# Fitting a minibinder to pyridoxamine 5'-phosphate oxidase

The surface covered by this binder is a patch of β-strands, bordered by loops and part of a helix, on pyridoxamine 5'-phosphate oxidase from Actinopolymorpha. The binder, 64 residues long, meets it with an N-terminal loop and two helices. All structures and binding effects here are computed, not measured.

Target sequence: MSHNQQAVELSQAECLHLLNETFTGRVVHTHNALPEVEPVAYVMVGTSAVVRTAPGSSLANTLDQTIVAFEVDSVSSDLCDGWTVTGVGSAVLVTDPCRYLAGHSLPPAWKDGDETSAFVRIRLQLVHGRRLTTRPATVPAGADGVETAPAAWLWTELP

Starting binder: SEVLSVDAHEYATVILEIYAKRAAKGMTDEEIHADQRRFFKELIELVKEGDEEKIKELMKKYLN

A model of the two together, with the target as the first chain:
Amino acid sequence: MSHNQQAVELSQAECLHLLNETFTGRVVHTHNALPEVEPVAYVMVGTSAVVRTAPGSSLANTLDQTIVAFEVDSVSSDLCDGWTVTGVGSAVLVTDPCRYLAGHSLPPAWKDGDETSAFVRIRLQLVHGRRLTTRPATVPAGADGVETAPAAWLWTELP
Amino acid sequence: SEVLSVDAHEYATVILEIYAKRAAKGMTDEEIHADQRRFFKELIELVKEGDEEKIKELMKKYLN
Repeated sequence: MSHNQQAVELSQAECLHLLNETFTGRVVHTHNALPEVEPVAYVMVGTSAVVRTAPGSSLANTLDQTIVAFEVDSVSSDLCDGWTVTGVGSAVLVTDPCRYLAGHSLPPAWKDGDETSAFVRIRLQLVHGRRLTTRPATVPAGADGVETAPAAWLWTELP
Repeated sequence: SEVLSVDAHEYATVILEIYAKRAAKGMTDEEIHADQRRFFKELIELVKEGDEEKIKELMKKYLN
């Protein structure tokens, strides 16, 4: 495990690249004293994830001026390969979405300029990513007797 | 631009814990979010400096 630790972690550039190649993620925020997780579609604009909220949704107002986590992953169906990227930063309402999205290829669903939609910009100010491997390095049971969990998302270790 | 490569999972957990502790004391969402913003602003400056001891002190200050 420790021998493979550096090969598991993604560089900042790799994290930003994967975020640019992916278009669905999860916003983790706090509301009414509870953590909430909201699946969202997004695009990257610079180093910010920009989320379009559904017309009539209160999500954009709930997120505005909060500190949130944003998570994106890709995991193979056999749980042996994949990656995860987590960012933390401020979420703010986009007051002029055309200005922020100028010069970017917009998703087809965003091209309509729907004024009833709202957009939230999540500044990814802290970022960390990990490559999920098919197996952690293991030793024969007689070597040290400890077998680590697979590299999949079962790593829910306490601080 | 201003992306810092650090263990974001740890700091996401701290943000949630700050909220939980303040909510248990009866603070409003608006008050708690302001406190989280103050914490995060201080955290970012310390992460840029690489001062792990001051980061630990900051977390103790906000998690009490």

Each trial mutates the running best, initially the starting binder, and is compared with it. Residues belong to the binder unless identified as the target's.

## Trial 1: L16F

L16, in the first helix, rests against target T30. L16F is predicted to stabilize the complex, and the variant becomes the running best. The phenylalanine meets target V28, H29 and A69 instead, suggesting that its broad ring covers nonpolar strand surface that leucine misses.

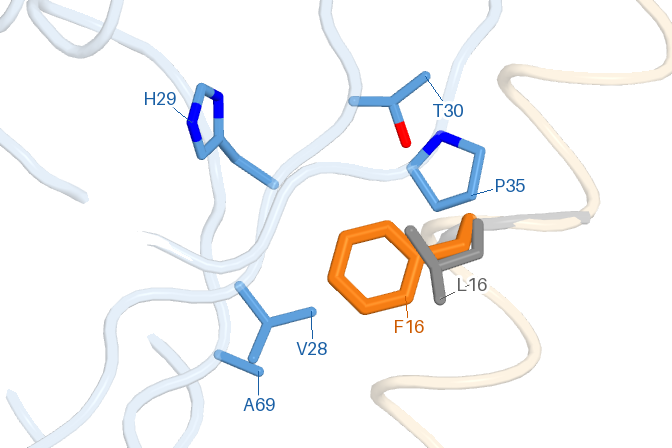
L16F near target V28, H29, T30 and A69, with the old side chain gray, the new one orange and target residues blue. In every panel, a dashed line is a polar contact in that particular model; a bond that most other predictions lack is treated as absent in the text.

## Trial 2: F40I

F40, in the second helix, spans target I67, V88, G89, Q125 and L126. With F40I, predicted affinity falls, so F40 stays. Isoleucine reaches only target I67. Q36 and I44 gain contacts with target I67 and Q125, respectively, but these apparently cannot replace the ring's coverage.

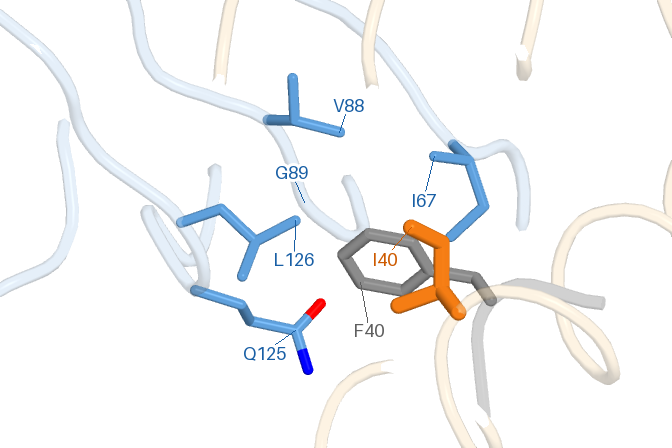
F40I beside target I67, V88, G89, Q125 and L126.

## Trial 3: V6A, Y19M, R37M and L43R

V6 touches target L126 and pairs with the backbone of target V127. Y19 hydrogen-bonds to the target backbone at N32 and A33, as R37 does at target Q65, while L43 grazes target L126. The variant is a far weaker predicted binder and is discarded. It cannot be placed reliably on the target. Losing the tyrosine and arginine hydrogen bonds may contribute, but no mutation is isolated.

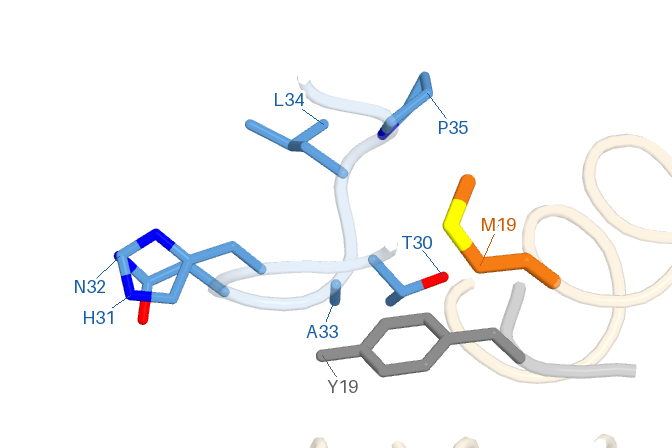
Y19M near target T30, N32 and A33.

## Trial 4: I15V, F16L, R37Y and L43M

I15 touches target I67, F16 covers target V28, H29 and A69, R37 engages target Q65 and I67, and L43 skims target L126. Together the substitutions sharply reduce predicted affinity and are dropped. No dependable binding arrangement emerges. Reversing trial 1 probably accounts for some of the loss.

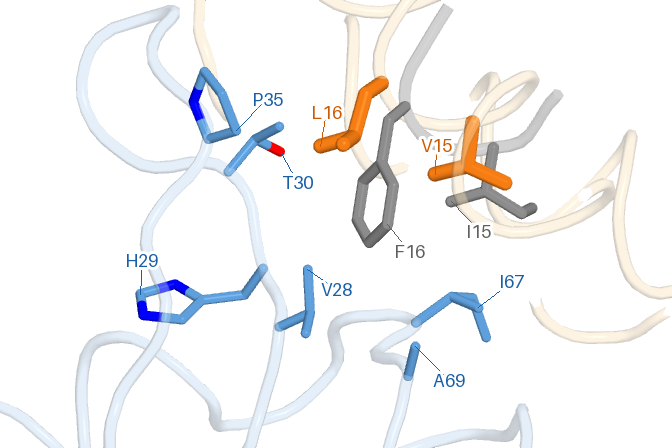
F16L and I15V near target V28, H29, I67 and A69.

## Trial 5: A8S and F40A

A8 lies against target T86, L126 and V127, while F40 bridges the patch around target I67 and L126. The mutated sequence is predicted to bind far more loosely and is set aside. Its position on the target is uncertain. Harm from removing the ring would agree with trial 2, although a polar serine beside nonpolar residues could also be costly.

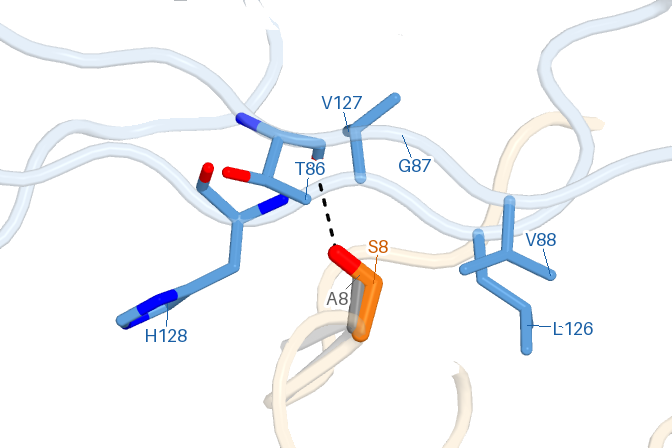
A8S near target T86, L126 and V127.

## Trial 6: R22G

R22, in the first helix, has no persistent contact with the target. R22G greatly destabilizes the modelled complex and is rejected. The variant has no reliable placement, and contacts do not explain why. Glycine's flexibility may weaken the helix that presents F16 and Y19.

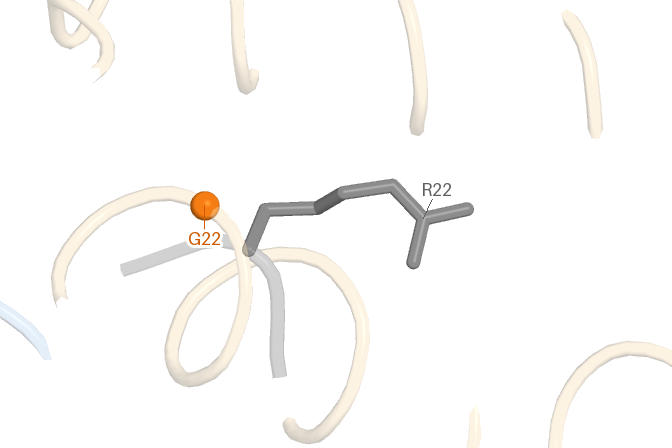
R22G, with no target residue close enough to draw.

## Trial 7: E2N, L4M, V6Q and Y19H

E2 brushes target Q125. L4 and V6 touch target L126 and pair with the backbone of its strand, while Y19 engages target T30, N32 and A33. With these mutations, predicted affinity rises, and all are carried forward.

N2 hydrogen-bonds to target Q12 and touches target Q125 and V127. M4 meets target S11, Q12 and V127, and Q6 meets target E9 and H128. H19 stays against target T30 and A33 without tyrosine's hydrogen bonds. V3 takes over the backbone pairing with target Q125 and V127, so the loop appears to slide into a better register, although no single mutation can be credited.

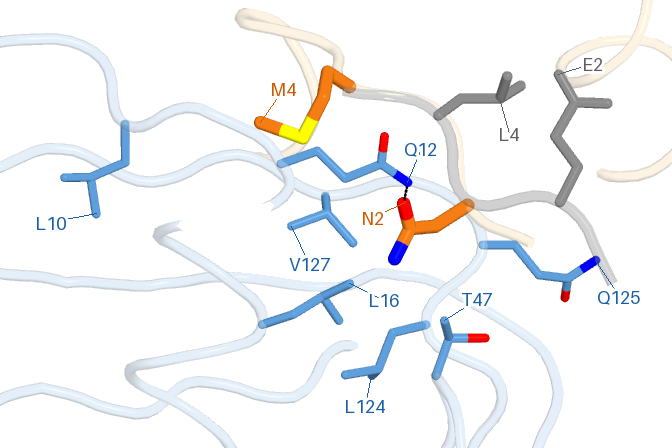
L4M and E2N near target Q12, Q125 and V127.

## Trial 8: D29N and R37F

D29 lightly touches target H31 and N32. R37 hydrogen-bonds to the backbone of target Q65 and lies against target I67. This variant is a much weaker predicted binder and is not kept. N29 has no lasting contact, and N2 loses its bond to target Q12. F37 touches target Q65, T66, I67 and S90, but that broader packing may be a poor trade for arginine's hydrogen bond.

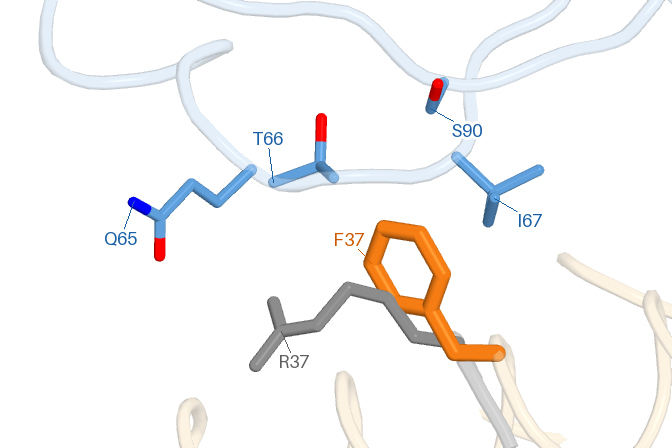
R37F beside target Q65, T66, I67 and S90.

## Trial 9: A23S and L43N

A23 and L43 make glancing contact with target A33 and L126, respectively. The substitutions greatly reduce computed affinity and are discarded. S23 rests on target A33, N43 has no regular partner, and the bonds from N2 to target Q12 and V3 to target Q125 disappear. New bonds from D29 and H33 to the target backbone evidently do not compensate. Both replacements favor helices less than the originals, so the damage may be to the fold.

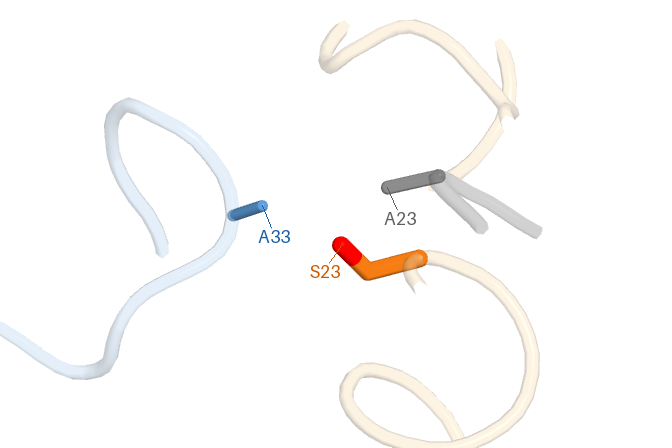
A23S beside target A33.

## Trial 10: M4L and F16L

M4 contacts target S11, Q12 and V127, and F16 now covers target V28, H29 and T30. The sequence with both leucines is predicted to bind much more loosely and is dropped. L4 disengages, L16 meets target T30 and P35, and N2 loses its bond to target Q12. This fits the earlier preference for F16, though M4L may share the blame.

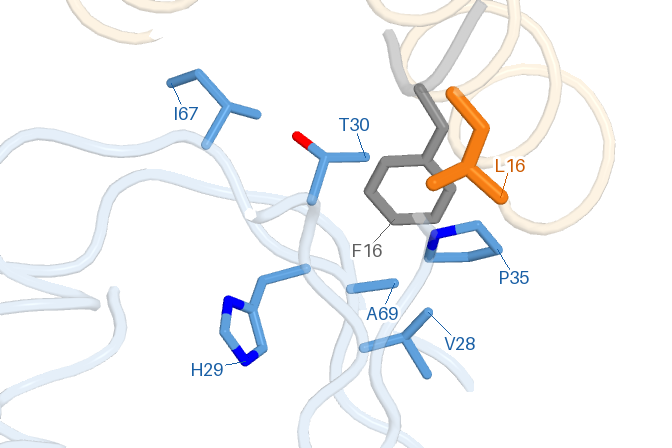
F16L near target V28, H29, T30 and P35.

## Trial 11: V3I and A8I

V3 pairs with the backbone of target Q125 and V127 and touches target L126. A8 only skims target V88, L126 and H128. The mutations stabilize the modelled complex, giving a new running best. I3 preserves valine's contacts, whereas I8 spreads across target T86, G87, V88, L126, V127 and H128. Better burial of these strands is a plausible reason, although V3I may also contribute. H9's lost hydrogen bond to target T86 appears affordable.

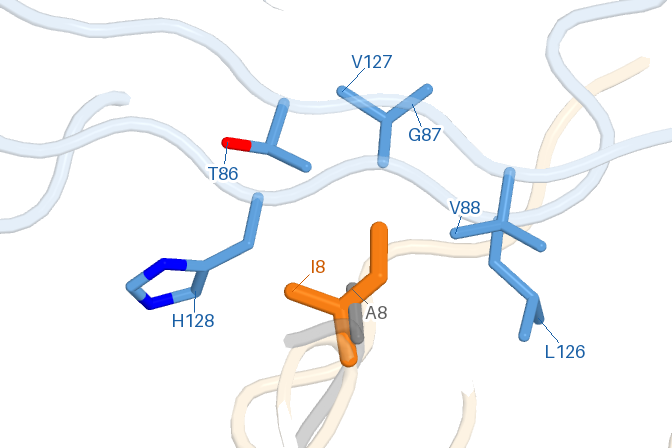
A8I beside target T86, V88, L126 and H128.

## Trial 12: M4L and I8A

M4 touches target Q12 and V127, and I8 covers the strands around target V88 and L126. With M4L and I8A, expected affinity falls, and the running best stands. L4 keeps methionine's partners, but A8 scarcely reaches the strands, and Q6 releases target E9. The contacts point toward lost bulk at position 8 as the likelier cause.

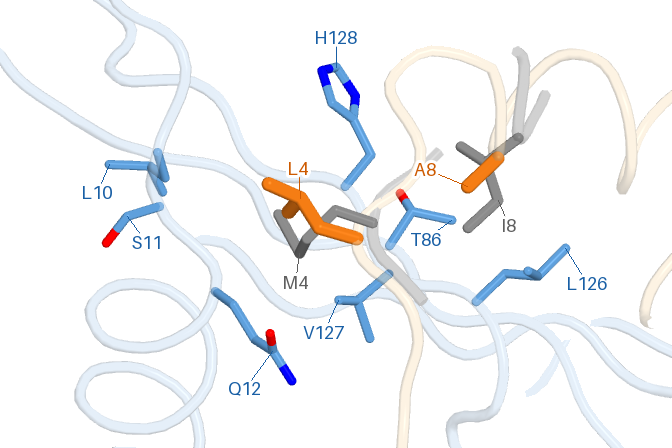
I8A and M4L near target Q12, T86, L126 and V127.

## Trial 13: S5V

The backbone of S5 hydrogen-bonds to that of target V127. The S5V variant is a far weaker predicted binder, so serine stays. V5 makes no sustained contact, and N2 lets go of target Q125 and V127, although H19 gains bonds to target T30 and A33. Valine has the same backbone groups, so its branched side chain presumably disturbs how the loop sits.

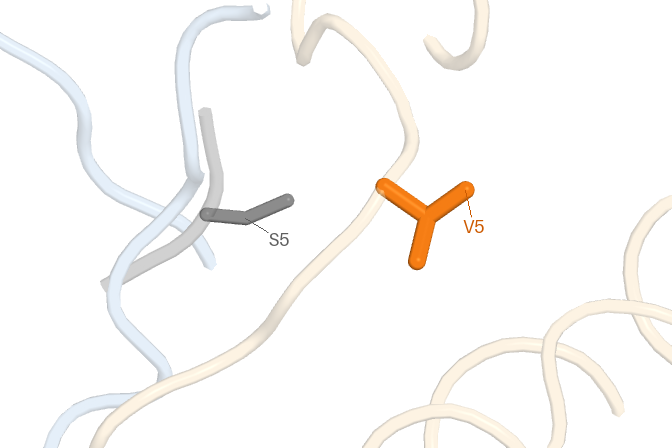
S5V, with the old binder laid onto the new pose and no target residue close enough to draw.

## Trial 14: I3V, M4F, Q6I and I44V

I3 pairs with target Q125 and V127, M4 touches target Q12 and V127, Q6 hydrogen-bonds to target E9, and I44 meets target L126. The substitutions strongly reduce predicted affinity and are rejected. The binder shifts, leaving none of the new residues in regular contact. Disruption of the loop is plausible, but the individual effects cannot be separated.

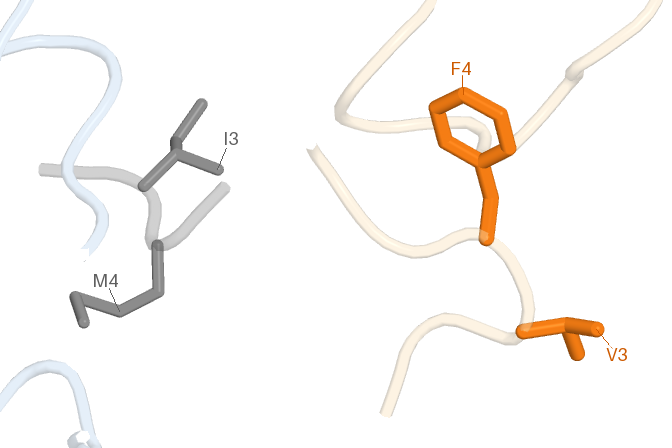
M4F and I3V, with the old binder laid onto the new pose and no target residue within drawing range.

## Trial 15: Q6Y

Q6 hydrogen-bonds to target E9 and lies against target H128. The sequence containing Q6Y is predicted to bind far more loosely and is set aside. Tyrosine finds no stable partner, and N2 loses its bond to target Q12. The rigid ring may not fit where flexible glutamine does.

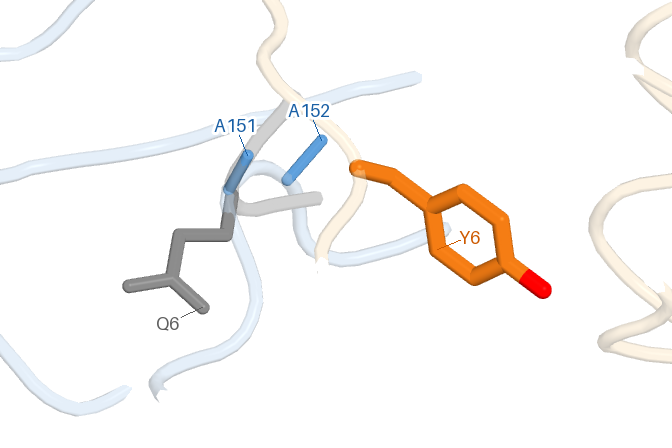
Q6Y near target A151 and A152, with the old binder laid onto the new pose.

## Trial 16: Q6R, D29Y, H33S and F40T

Q6 engages target E9 and H128, D29 brushes target N32 and A33, H33 touches target T66, and F40 covers the patch around target I67. The combination severely destabilizes the predicted complex and is discarded. No trustworthy placement results. Removing F40 is again a suspect, though the other mutations may add to the loss.

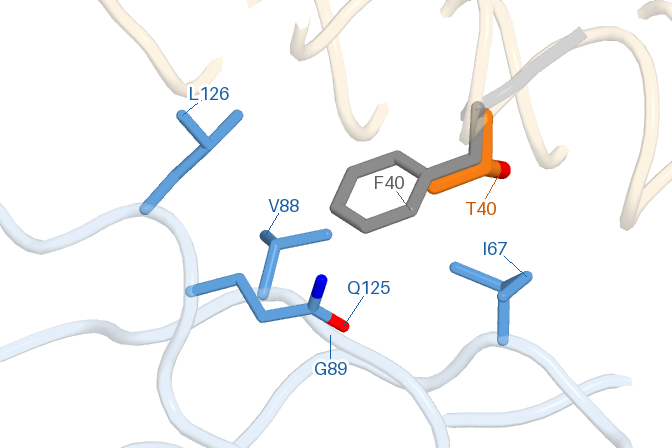
F40T near target I67, V88 and L126, with the variant laid onto the earlier design's pose.

## Trial 17: N2D and I8A

N2 hydrogen-bonds to target Q12 and touches target Q125 and V127, while I8 spans the target strands. With these mutations, predicted affinity falls steeply, and neither is kept. D2 disengages, A8 only grazes target V88 and H128, and I3 loses its backbone pairing. Aspartate adds a charge and lacks asparagine's side-chain hydrogen-bond donor, which may compound the lost packing at position 8.

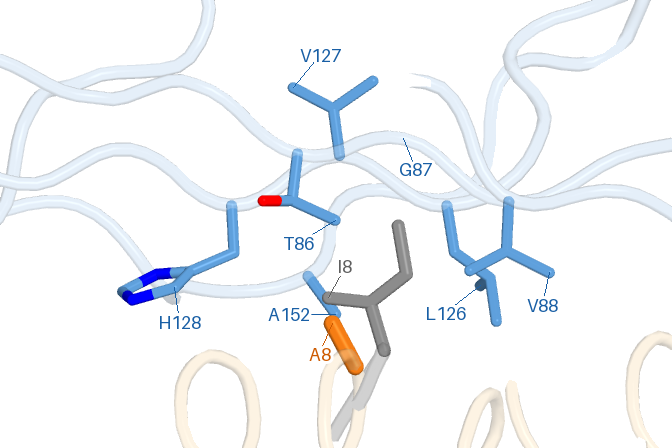
I8A near target V88, L126 and H128.

## Trial 18: S5F and I8A

S5 pairs with the backbone of target V127, part of the surface that I8 covers. The variant is a much weaker predicted binder and is dropped. F5 touches target L10, S11 and H128 without the backbone bond, A8 retains target T86, G87, L126 and V127, and N2 loses its bond to target Q12. As in trial 13, a larger residue at position 5 may unseat the loop.

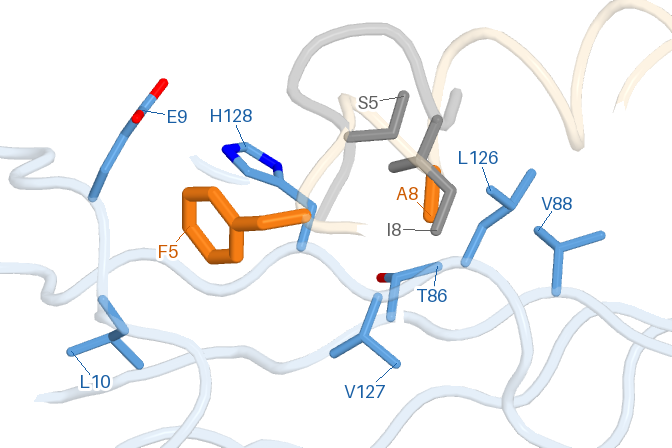
I8A and S5F near target L10, T86, V127 and H128.

## Trial 19: I8A and H33Q

I8 reaches across the strands carrying target T86 and H128, and H33 rests on target T66. The substitutions greatly reduce computed affinity and are rejected. Q33 still touches target T66, but A8 keeps only target T86, and N2 leaves target Q125. Lost packing at position 8 probably matters, although a cost from H33Q cannot be excluded.

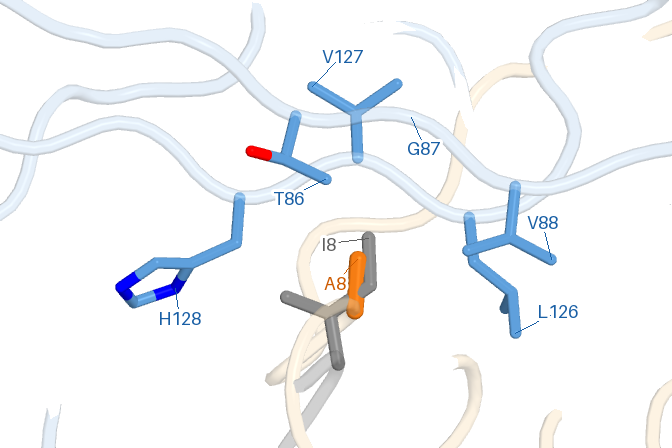
I8A beside target T86, V88, L126 and H128.

## The resulting design

The best design overall comes from trial 11. It carries E2N, V3I, L4M, V6Q, A8I, L16F and Y19H, has a confidently modelled interface, and is predicted to bind far better than the starting binder.

Final binder: SNIMSQDIHEYATVIFEIHAKRAAKGMTDEEIHADQRRFFKELIELVKEGDEEKIKELMKKYLN

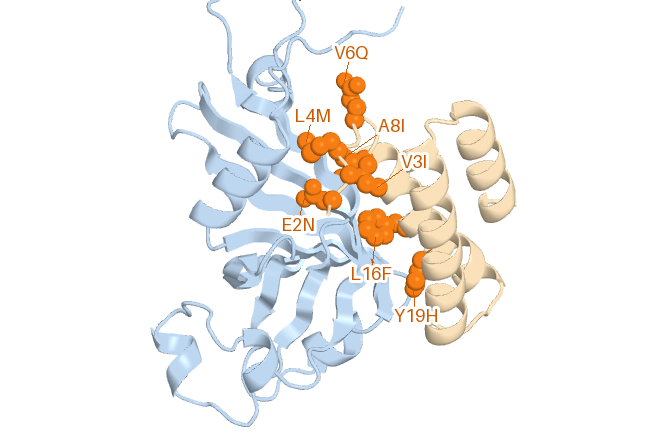
The final complex, with the target pale blue, the binder pale orange and side chains that differ from the start as orange spheres.

## What this target wants from a binder

The predictions favor a loop whose backbone pairs with target Q125 and V127 through positions 3 and 5. Small serine suits position 5, while neutral amides at positions 2 and 6 reach target Q12 and E9. Methionine at position 4 accompanies this arrangement, though its own contribution is not isolated.

On the helices, the predictions favor substantial nonpolar side chains over the target strands: isoleucine at position 8 against target V88 and L126, phenylalanine at 16 against target V28 and A69, and phenylalanine at 40 between target I67 and L126. Single mutations support both phenylalanines. The case for I8, and for an R37 that hydrogen-bonds to target Q65, rests on combined changes.

The computed results argue against shrinking these nonpolar anchors, enlarging position 5, placing tyrosine at 6 or putting glycine into the helix at 22. That last position has no steady contact with the target, a reminder that an interface may also depend on residues that hold the binder in shape.